# Tuning a nanobody against a bacterial cupin domain-containing protein

The target is a cupin domain-containing protein from bacteria, and both chains here are numbered sequentially from their first residue.

Target: MKPEIRTEMRGGKGNVELLHILGEDGLNQRGRLFAEITLEPGCSIGYHEHHGESEIFYILQGQGMVSDNGTPVSVKAGDCAICQDGQGHSIENTGNEMLRFMALIIFAGN

Starting nanobody (VHH): QVQLVESGGGLVQAGDSLRLSCAASGRTSSIYAMAWFRQAPGKEREFVAAILWRVTITYYADSVRGRFTISKDNAKNTVNLRMNSLKSEDTAIYYCAAATKSIYYPDYRESDFDYWGQGTQVTVSS

Co-folded model of the target and the binder:
Amino acid sequence: MKPEIRTEMRGGKGNVELLHILGEDGLNQRGRLFAEITLEPGCSIGYHEHHGESEIFYILQGQGMVSDNGTPVSVKAGDCAICQDGQGHSIENTGNEMLRFMALIIFAGN
Amino acid sequence: QVQLVESGGGLVQAGDSLRLSCAASGRTSSIYAMAWFRQAPGKEREFVAAILWRVTITYYADSVRGRFTISKDNAKNTVNLRMNSLKSEDTAIYYCAAATKSIYYPDYRESDFDYWGQGTQVTVSS
């Protein structure tokens, strides 16, 4: 699979590398994104809100800073950050190594 | 190949409501999402709203959230945009767009959409 690169994603800094693993069909219409994301040092996904869905980050490598609904939270390998339906979040690589994490977007149930 | 035709544009006064409609034809079974974009004079085309086609999940730009409502009728292959409390800054050409691939949703860009309508003008006088 070839990674997609998005620049200044959600108003963030630099490149976001996305390796798409499963989309809406692979998630049986229960979600829309299951991807491995790589951020180089200083890169970020800008602050944004989720409505009708939640997003989970699971950190595989490196360290960074998540804005958890406006509250800064440090994250490192093994940590999980969750943006619930109706909340916002961002993530930035504040370290000197690659920040690599899984991203999963699931739809809010009925 | 998907064909998209917008309708419902026009001249209205600030505070008015307007409803845009977009009819899709052709290979509509391949549609994953429908969206509205708009382009004001001298500005780049910007995202307004999107709706997933196989489930009913909607997304809105912050500037229109609470005022605009996107909806669909899968049986008629149509998507609608109800625009309430219109402001002069809503003046633009509104474009219907369709994606035939899964889209990465916090960042709706023009490049995520494969098919486009020709646009319908909305003008809001103050």

Nothing below was measured: the structures are predicted, and a prediction model's own rating of the interface, not an assay, decides whether a change counts as stronger or weaker.

## 1. Y59->P, Y104->G and D107->S

Together, Y59->P in CDR2 with Y104->G and D107->S in CDR3 make predicted binding much weaker. The current lead is still the starting design.

In that design, the binder's Y59 hydrogen-bonds to the target's R32 and E53 and rests against both. Y104 lies against the target's H20. D107 forms a salt bridge with the target's R6, adds a hydrogen bond to R6 from its own backbone, and touches M9 and R10. The model finds no dependable pose for the mutant, so there are no new contacts to read. A likely factor is the loss of two aromatic side chains and a negative charge at once, but the mutant cannot say which loss matters most.

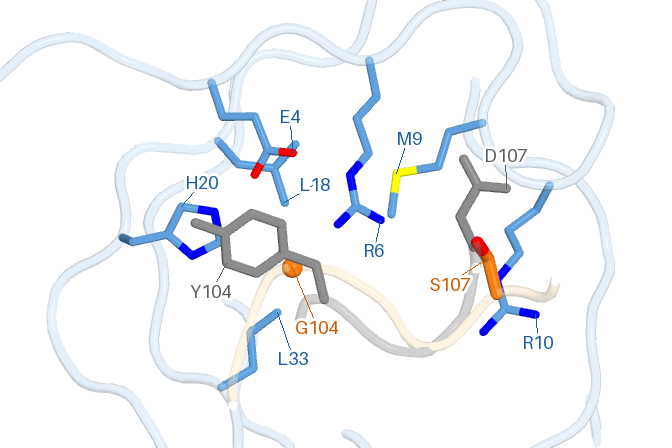
Y104->G and D107->S near target residues E4, R6, M9, R10, L18, H20 and L33, with the old side chains in gray, the new ones in orange and the target's residues in blue. Each close-up shows one of several predicted models, with close polar atoms joined by dashes; the text counts only contacts that most of the models share.

## 2. T58->S, P106->I and D112->Q

The binder is altered by T58->S in CDR2 and by P106->I and D112->Q in CDR3. Its grip on the target is thereby greatly loosened, according to the prediction, and the starting design remains the current lead.

T58 has only a marginal contact with the target's H51. P106 sits against the target's M9 and R10, and its backbone hydrogen-bonds to R10. D112 has mixed surroundings: it pairs with the target's R6 but also lies near E4, which shares its negative charge. Glutamine is neutral, so D112->Q would give up the charge attraction to R6, which may contribute to the drop. Again the model offers no trustworthy pose, and the three substitutions cannot be separated.

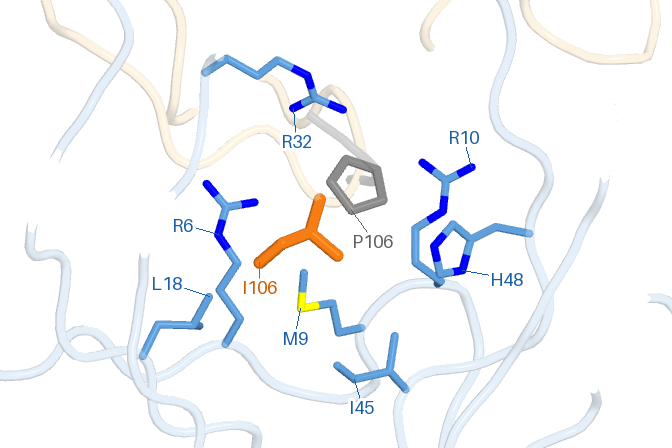
P106->I, laid onto the earlier design's pose, near target residues R6, M9, R10, L18, R32, I45 and H48.

## 3. Y104->K

The Y104->K variant has been scored against the starting design. Its binding was judged much worse by the model, so the lead does not change.

This mutant tests position 104 in CDR3 by itself. The tyrosine there lies against the target's H20. Lysine replaces its aromatic ring with a flexible chain ending in a positive charge, and the predicted pose is no longer reliable. The probable reason is the loss of the flat ring that rested on H20. Unlike the first mutant, this one ties a large predicted loss to position 104 alone.

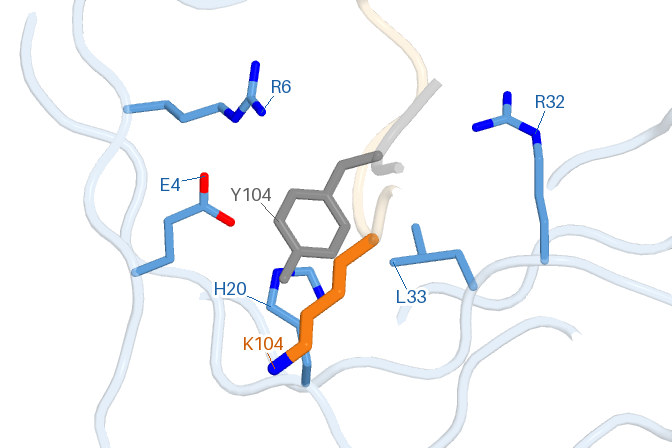
Y104->K, laid onto the earlier design's pose, near target residues E4, R6, H20, R32 and L33.

## 4. Y32->R

Y32->R, in CDR1, makes predicted binding stronger. The mutant becomes the current lead, and its arginine is carried forward.

The original tyrosine hydrogen-bonds to the target's D25 and rests against it. The arginine forms a salt bridge with the same aspartate. A positive side chain facing an acidic residue is a sensible match, and that probably accounts for some of the gain. There is also a change further away: the binder's Y105, in CDR3, now hydrogen-bonds to the target's H48 and packs against H48 and I105. The improvement may therefore not come from position 32 alone.

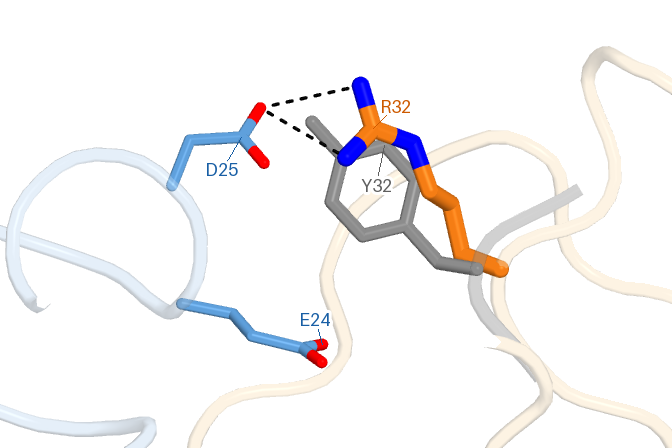
Y32->R near target residues E24 and D25.

## 5. S102->E

The binder is altered by S102->E, in CDR3. Its grip on the target is thereby kept about as it was, by the model's estimate, and the substitution is not carried forward.

The serine has no lasting contact with the target. The glutamate finds one, a salt bridge with the target's R32, but it also comes near E24, another negative charge. Meanwhile the whole pose shifts. The binder's R54 gains contact with the target's E24 and Q29, and I57 gains G52. In exchange, L52 loses F107, R65 loses H51 and Y104 loses H20. It seems plausible that these gains and losses roughly cancel. A new salt bridge is not automatically a net benefit if other contacts are given up for it.

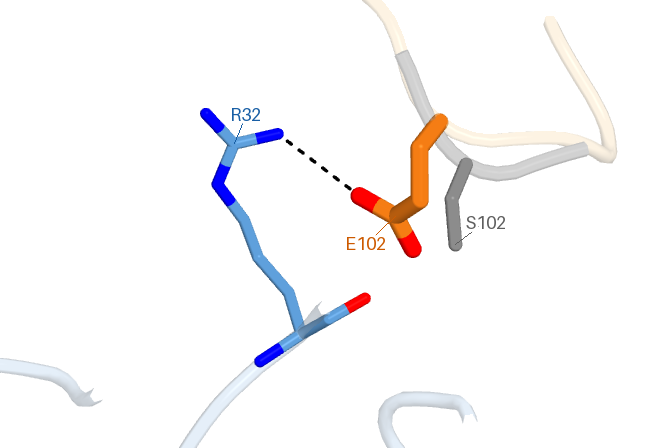
S102->E near target residue R32, with the old binder laid onto the new pose.

## 6. R54->Y, Y59->E and Y104->T

The variant with R54->Y and Y59->E in CDR2 and Y104->T in CDR3 has been scored against the current lead. Its binding was judged much worse in the prediction, and the lead stays with the Y32->R mutant.

In the lead, R54 forms a salt bridge with the target's D25. Y59 hydrogen-bonds to the target's R32 and E53, and Y104 packs against H20, G23 and L33. The new residues have no dependable pose. Tyrosine at 54 cannot supply the positive charge that pairs with D25, which is one likely cost. Y104->T also removes an aromatic ring, as Y104->K did, but this mutant does not show how much each substitution contributes.

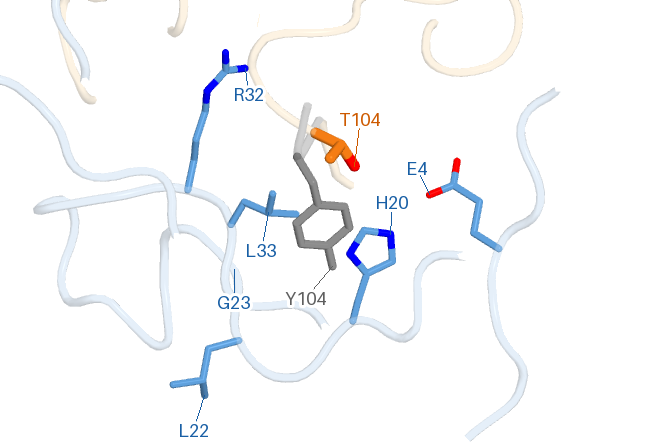
Y104->T, laid onto the earlier design's pose, near target residues E4, H20, L22, G23, R32 and L33.

## 7. R54->K, S102->E and P106->A

R54->K in CDR2, combined with S102->E and P106->A in CDR3, makes predicted binding stronger. All three are carried forward in the new current lead.

K54 keeps the salt bridge with the target's D25 and adds contact with Q29. E102 settles differently from before: its side chain hydrogen-bonds to the backbone of the target's E24 and D25 and packs against G23 and D25, despite the like charge on D25. A106 gives something up, losing the backbone hydrogen bond to R10 and most of the contact with the target's R32 that P106 had. Elsewhere, the binder's Y105 trades H48 and L33 for a hydrogen bond and packing with E4, while the backbone of Y104 bonds to the target's R32.

Those new hydrogen bonds from E102 may help. Still, S102->E made no clear difference alone, and no mutant isolates the other two, so the credit belongs to the combination.

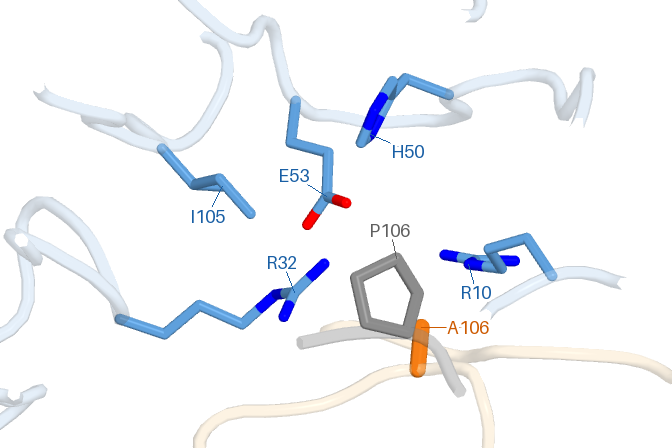
P106->A near target residues R10, R32, H50, E53 and I105.

## 8. Y104->F

The binder is altered by Y104->F, in CDR3. Its grip on the target is thereby tightened, the model predicts, and this mutant becomes the current lead.

The substitution removes a hydroxyl group and keeps the ring. The backbone hydrogen bond from position 104 to the target's R32 survives, although packing against H20 and G23 is no longer seen. Neighbours rearrange: I103 now touches H20, the backbone of A106 hydrogen-bonds to R10, and D107 forms a salt bridge with the target's R6. D107 also loses other bonds to R6 and R10.

The tyrosine's hydroxyl had no recorded hydrogen bond of its own, so losing it probably costs little. The contacts do not fully explain why the result is better rather than equal.

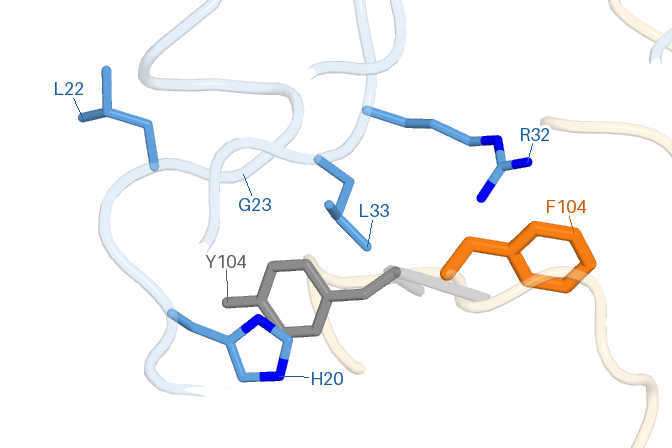
Y104->F near target residues H20, L22, G23, R32 and L33.

## 9. I103->L, Y108->F and D112->G

The variant with I103->L, Y108->F and D112->G, all in CDR3, has been scored against the current lead. Its binding was judged much worse by the model, and none of the three is kept.

I103 packs against the target's H20, Y108 only grazes R10, and D112 forms a salt bridge with R6. Afterwards, none of the three positions holds a steady contact. The binder's R32 also loses a salt bridge with the target's E24, and Y105 loses its hydrogen bond and packing with E4. F104 gains H20 and G23, and D107 gains R10, without rescuing the prediction.

Glycine has no side chain to carry the charge that D112 offered R6, a likely part of the loss. How much belongs to each substitution remains open.

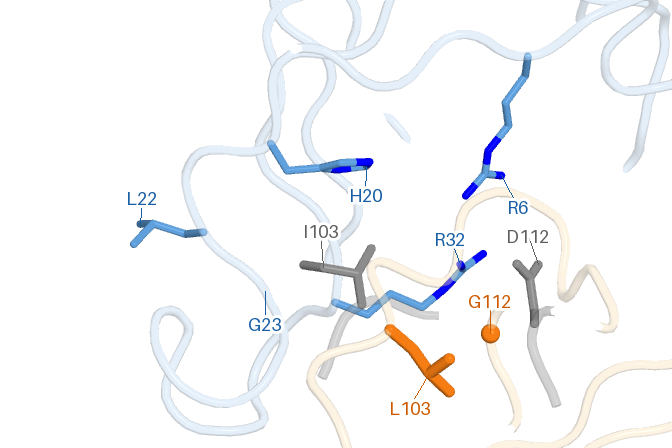
I103->L and D112->G near target residues R6, H20, L22, G23 and R32.

## 10. R109->N

R109->N, in CDR3, makes predicted binding much weaker. The arginine stays in the current lead.

At first sight R109 looks like a poor fit, because it sits close to the target's R6, another positive charge. Yet its side chain hydrogen-bonds to the backbone of the target's T7 and packs along R6. Asparagine removes the like charge but keeps only a slight touch on R6, and the bond to T7 is gone. The binder's Y105 also loses a hydrogen bond to H20. Asparagine is much shorter than arginine, so lost reach is a reasonable explanation.

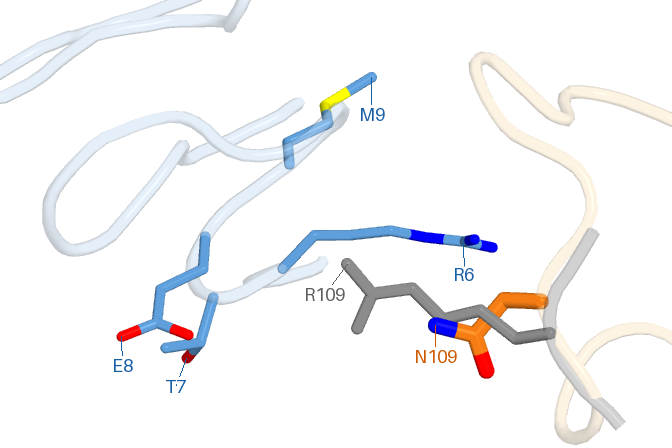
R109->N near target residues R6, T7, E8 and M9.

## 11. E102->F

The binder is altered by E102->F, in CDR3. Its grip on the target is thereby greatly loosened in the model's estimate, so the glutamate remains.

In the current lead, the E102 side chain hydrogen-bonds to the backbone of the target's E24 and D25 and packs against G23 and D25. Phenylalanine is large enough to touch a surface, but its side chain cannot form such hydrogen bonds. That is the likeliest weakness here, though no reliable pose exists to confirm it. Having aromatic bulk at 104 does not mean it is welcome two positions earlier.

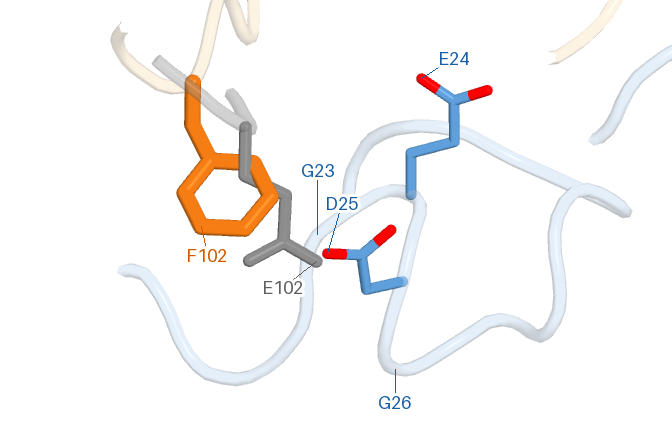
E102->F near target residues G23, E24, D25 and G26.

## 12. K54->N

The K54->N variant has been scored against the current lead. Its binding was judged worse by the model, a plain loss rather than a large one, and the lysine is retained.

K54, in CDR2, forms a salt bridge with the target's D25 and packs against Q29. The asparagine loses both and only brushes E24. Small gains elsewhere, Y105 against L33 and D107 against M9, do not make up the difference. Asparagine is neutral and shorter, so it can neither pair with D25 by charge nor reach as far as lysine.

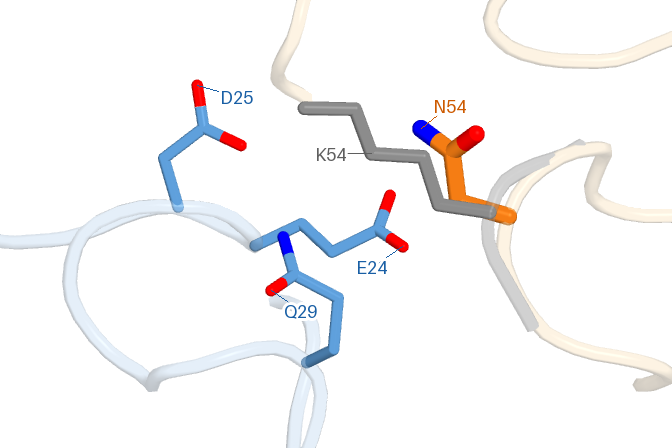
K54->N near target residues E24, D25 and Q29.

## 13. R109->Q

R109->Q, in CDR3, makes predicted binding much weaker. The current lead keeps its arginine.

Glutamine is longer than asparagine, so this is a gentler version of the earlier change. Even so, it has only faint contact with the target's R6 and T7, and the hydrogen bond to T7's backbone is lost. Around it, F104 gains H20, L22 and G23 but loses its backbone bond to the target's R32. I103 loses H20, and Y105 loses its bond to E4. Both neutral, shorter replacements fail to keep the T7 bond, which suggests that arginine's extra length matters here.

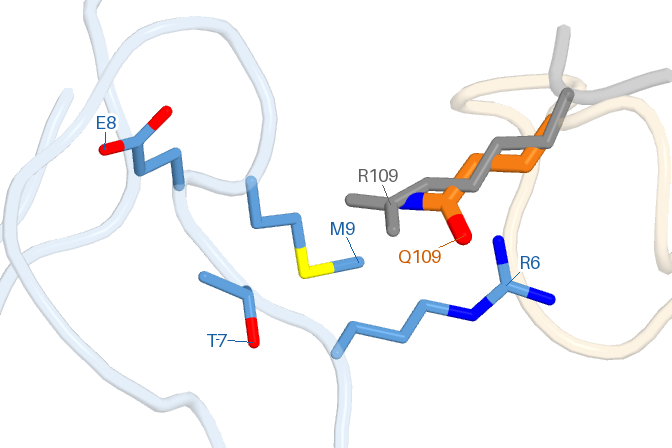
R109->Q near target residues R6, T7, E8 and M9.

## 14. T58->L

The binder is altered by T58->L, in CDR2. Its grip on the target is thereby greatly loosened, the model predicts, and the threonine stays.

The size of this effect is surprising, because T58 has only a marginal contact with the target's H51. Leucine is bulkier and fully greasy, but the model gives no dependable pose to show what that does. The contacts do not explain the result.

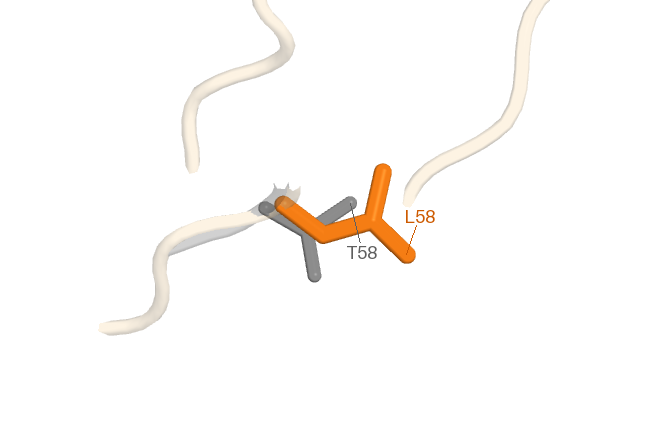
T58->L, with no target residue close enough to be drawn.

## 15. D107->S

The D107->S variant has been scored against the current lead. Its binding was judged much worse in the prediction, so the aspartate is kept.

D107, in CDR3, forms a salt bridge with the target's R6. Serine is small and neutral and cannot replace that charge pairing, which probably explains much of the drop. The pose is unreliable, so the new contacts cannot be checked. The first mutant included this same substitution among three; here it proves costly by itself.

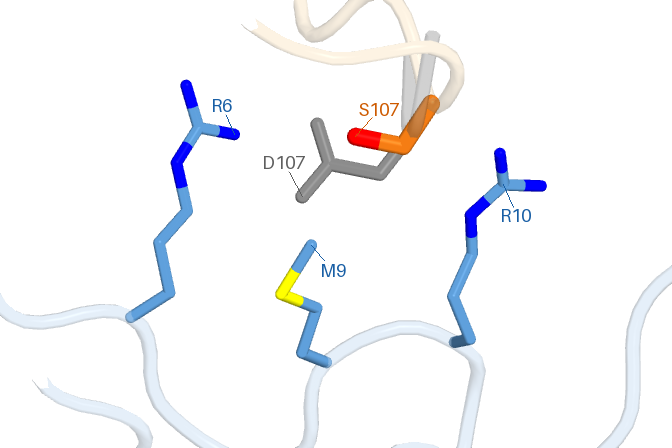
D107->S near target residues R6, M9 and R10.

## 16. I57->E

I57->E, in CDR2, makes predicted binding much weaker. The isoleucine remains in the current lead.

Both side chains pack against the target's F107, so the list of contacts hardly changes. What changes is their character. Isoleucine is a greasy partner for an aromatic ring, while glutamate brings a negative charge with no recorded partner. That mismatch is the likely reason, and it shows that touching the same residue is not the same as suiting it.

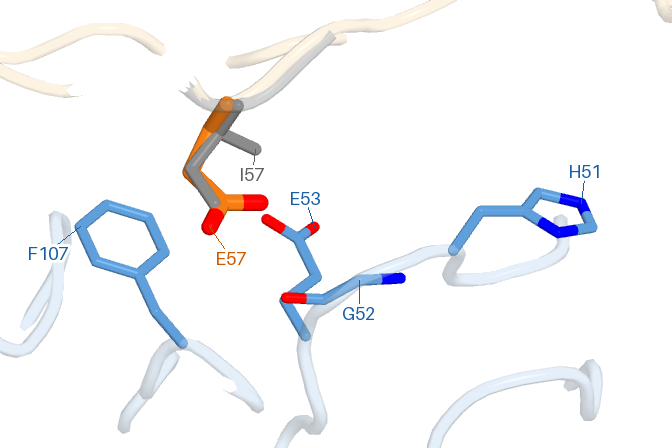
I57->E near target residues H51, G52, E53 and F107.

## 17. Y59->N, F104->L and Y105->M

The binder is altered by Y59->N in CDR2 and by F104->L and Y105->M in CDR3. Its grip on the target is thereby greatly loosened, by the model's estimate, and the current lead stands.

Y59 loses its hydrogen bonds to the target's R32 and E53, leaving a faint touch on E53. Y105 had hydrogen bonds to E4 and H20 and packing against E4, R6, L18 and H20; the methionine keeps only a backbone bond to the target's R32. L104 does pack against H20, and R65 gains a hydrogen bond to H51, but neither offsets the loss. Asparagine and methionine cannot provide a tyrosine's ring and hydroxyl together, a likely contributor, though the three effects remain entangled.

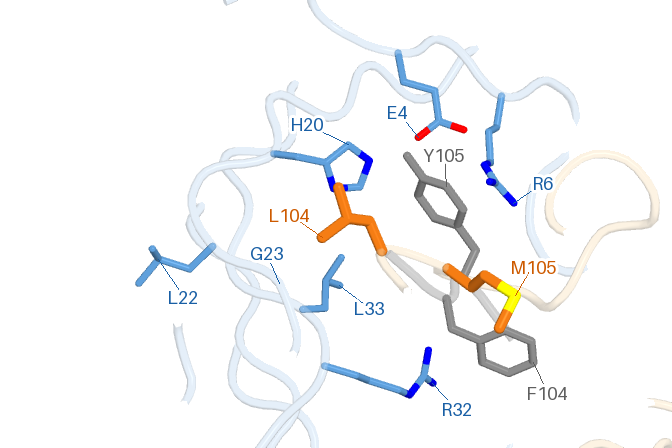
Y105->M and F104->L near target residues E4, R6, H20, L22, G23, R32 and L33.

## The final design

The best design overall is the lead set by the Y104->F mutant. It carries Y32->R, R54->K, S102->E, Y104->F and P106->A, and its predicted binding is far stronger than that of the starting nanobody.

Final nanobody: QVQLVESGGGLVQAGDSLRLSCAASGRTSSIRAMAWFRQAPGKEREFVAAILWKVTITYYADSVRGRFTISKDNAKNTVNLRMNSLKSEDTAIYYCAAATKEIFYADYRESDFDYWGQGTQVTVSS

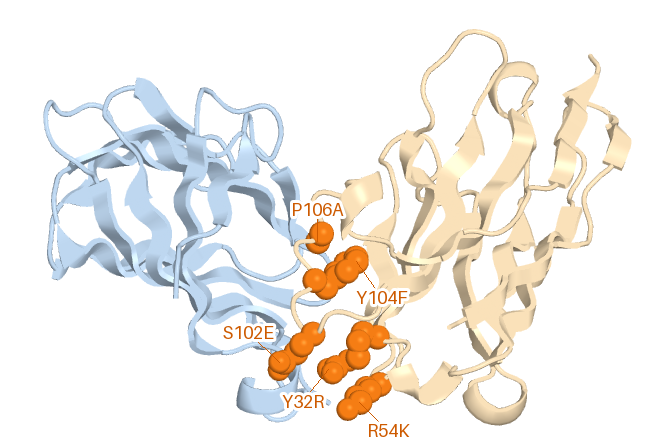
The whole final complex, with the target in pale blue, the binder in pale orange and the side chains that differ from the start as orange spheres.

## What this target wants from a binder

The predictions favor positive side chains facing the target's acidic E24 and D25. Arginine at binder position 32 improves on tyrosine, and lysine at 54 outperforms asparagine. Position 102 works differently: glutamate hydrogen-bonds to the backbone of that same stretch, and phenylalanine is a poor substitute. Glutamate's own advantage over serine is uncertain, since it made little difference alone and helped only in company.

Near the target's R6, the predictions favor keeping D107 for its negative charge and R109 for its reach to T7. D112 also pairs with R6, but it was changed only alongside other residues. At 104, an aromatic ring is favored, with phenylalanine ahead of tyrosine and lysine a clear step down. Y59 and Y105 make rich polar and packing contacts and look worth keeping, though neither was tested alone.

Against the target's F107, a greasy side chain is favored at 57, where glutamate does badly. L52 and V55 touch the same ring but were never changed. Keep T58 as well, even though its contacts do not say why leucine is so costly. Alanine at 106 belongs to a successful combination, so its own value is unknown.

The things to avoid are neutral replacements for the charges at 54, 107 and 109, and a negative charge against F107.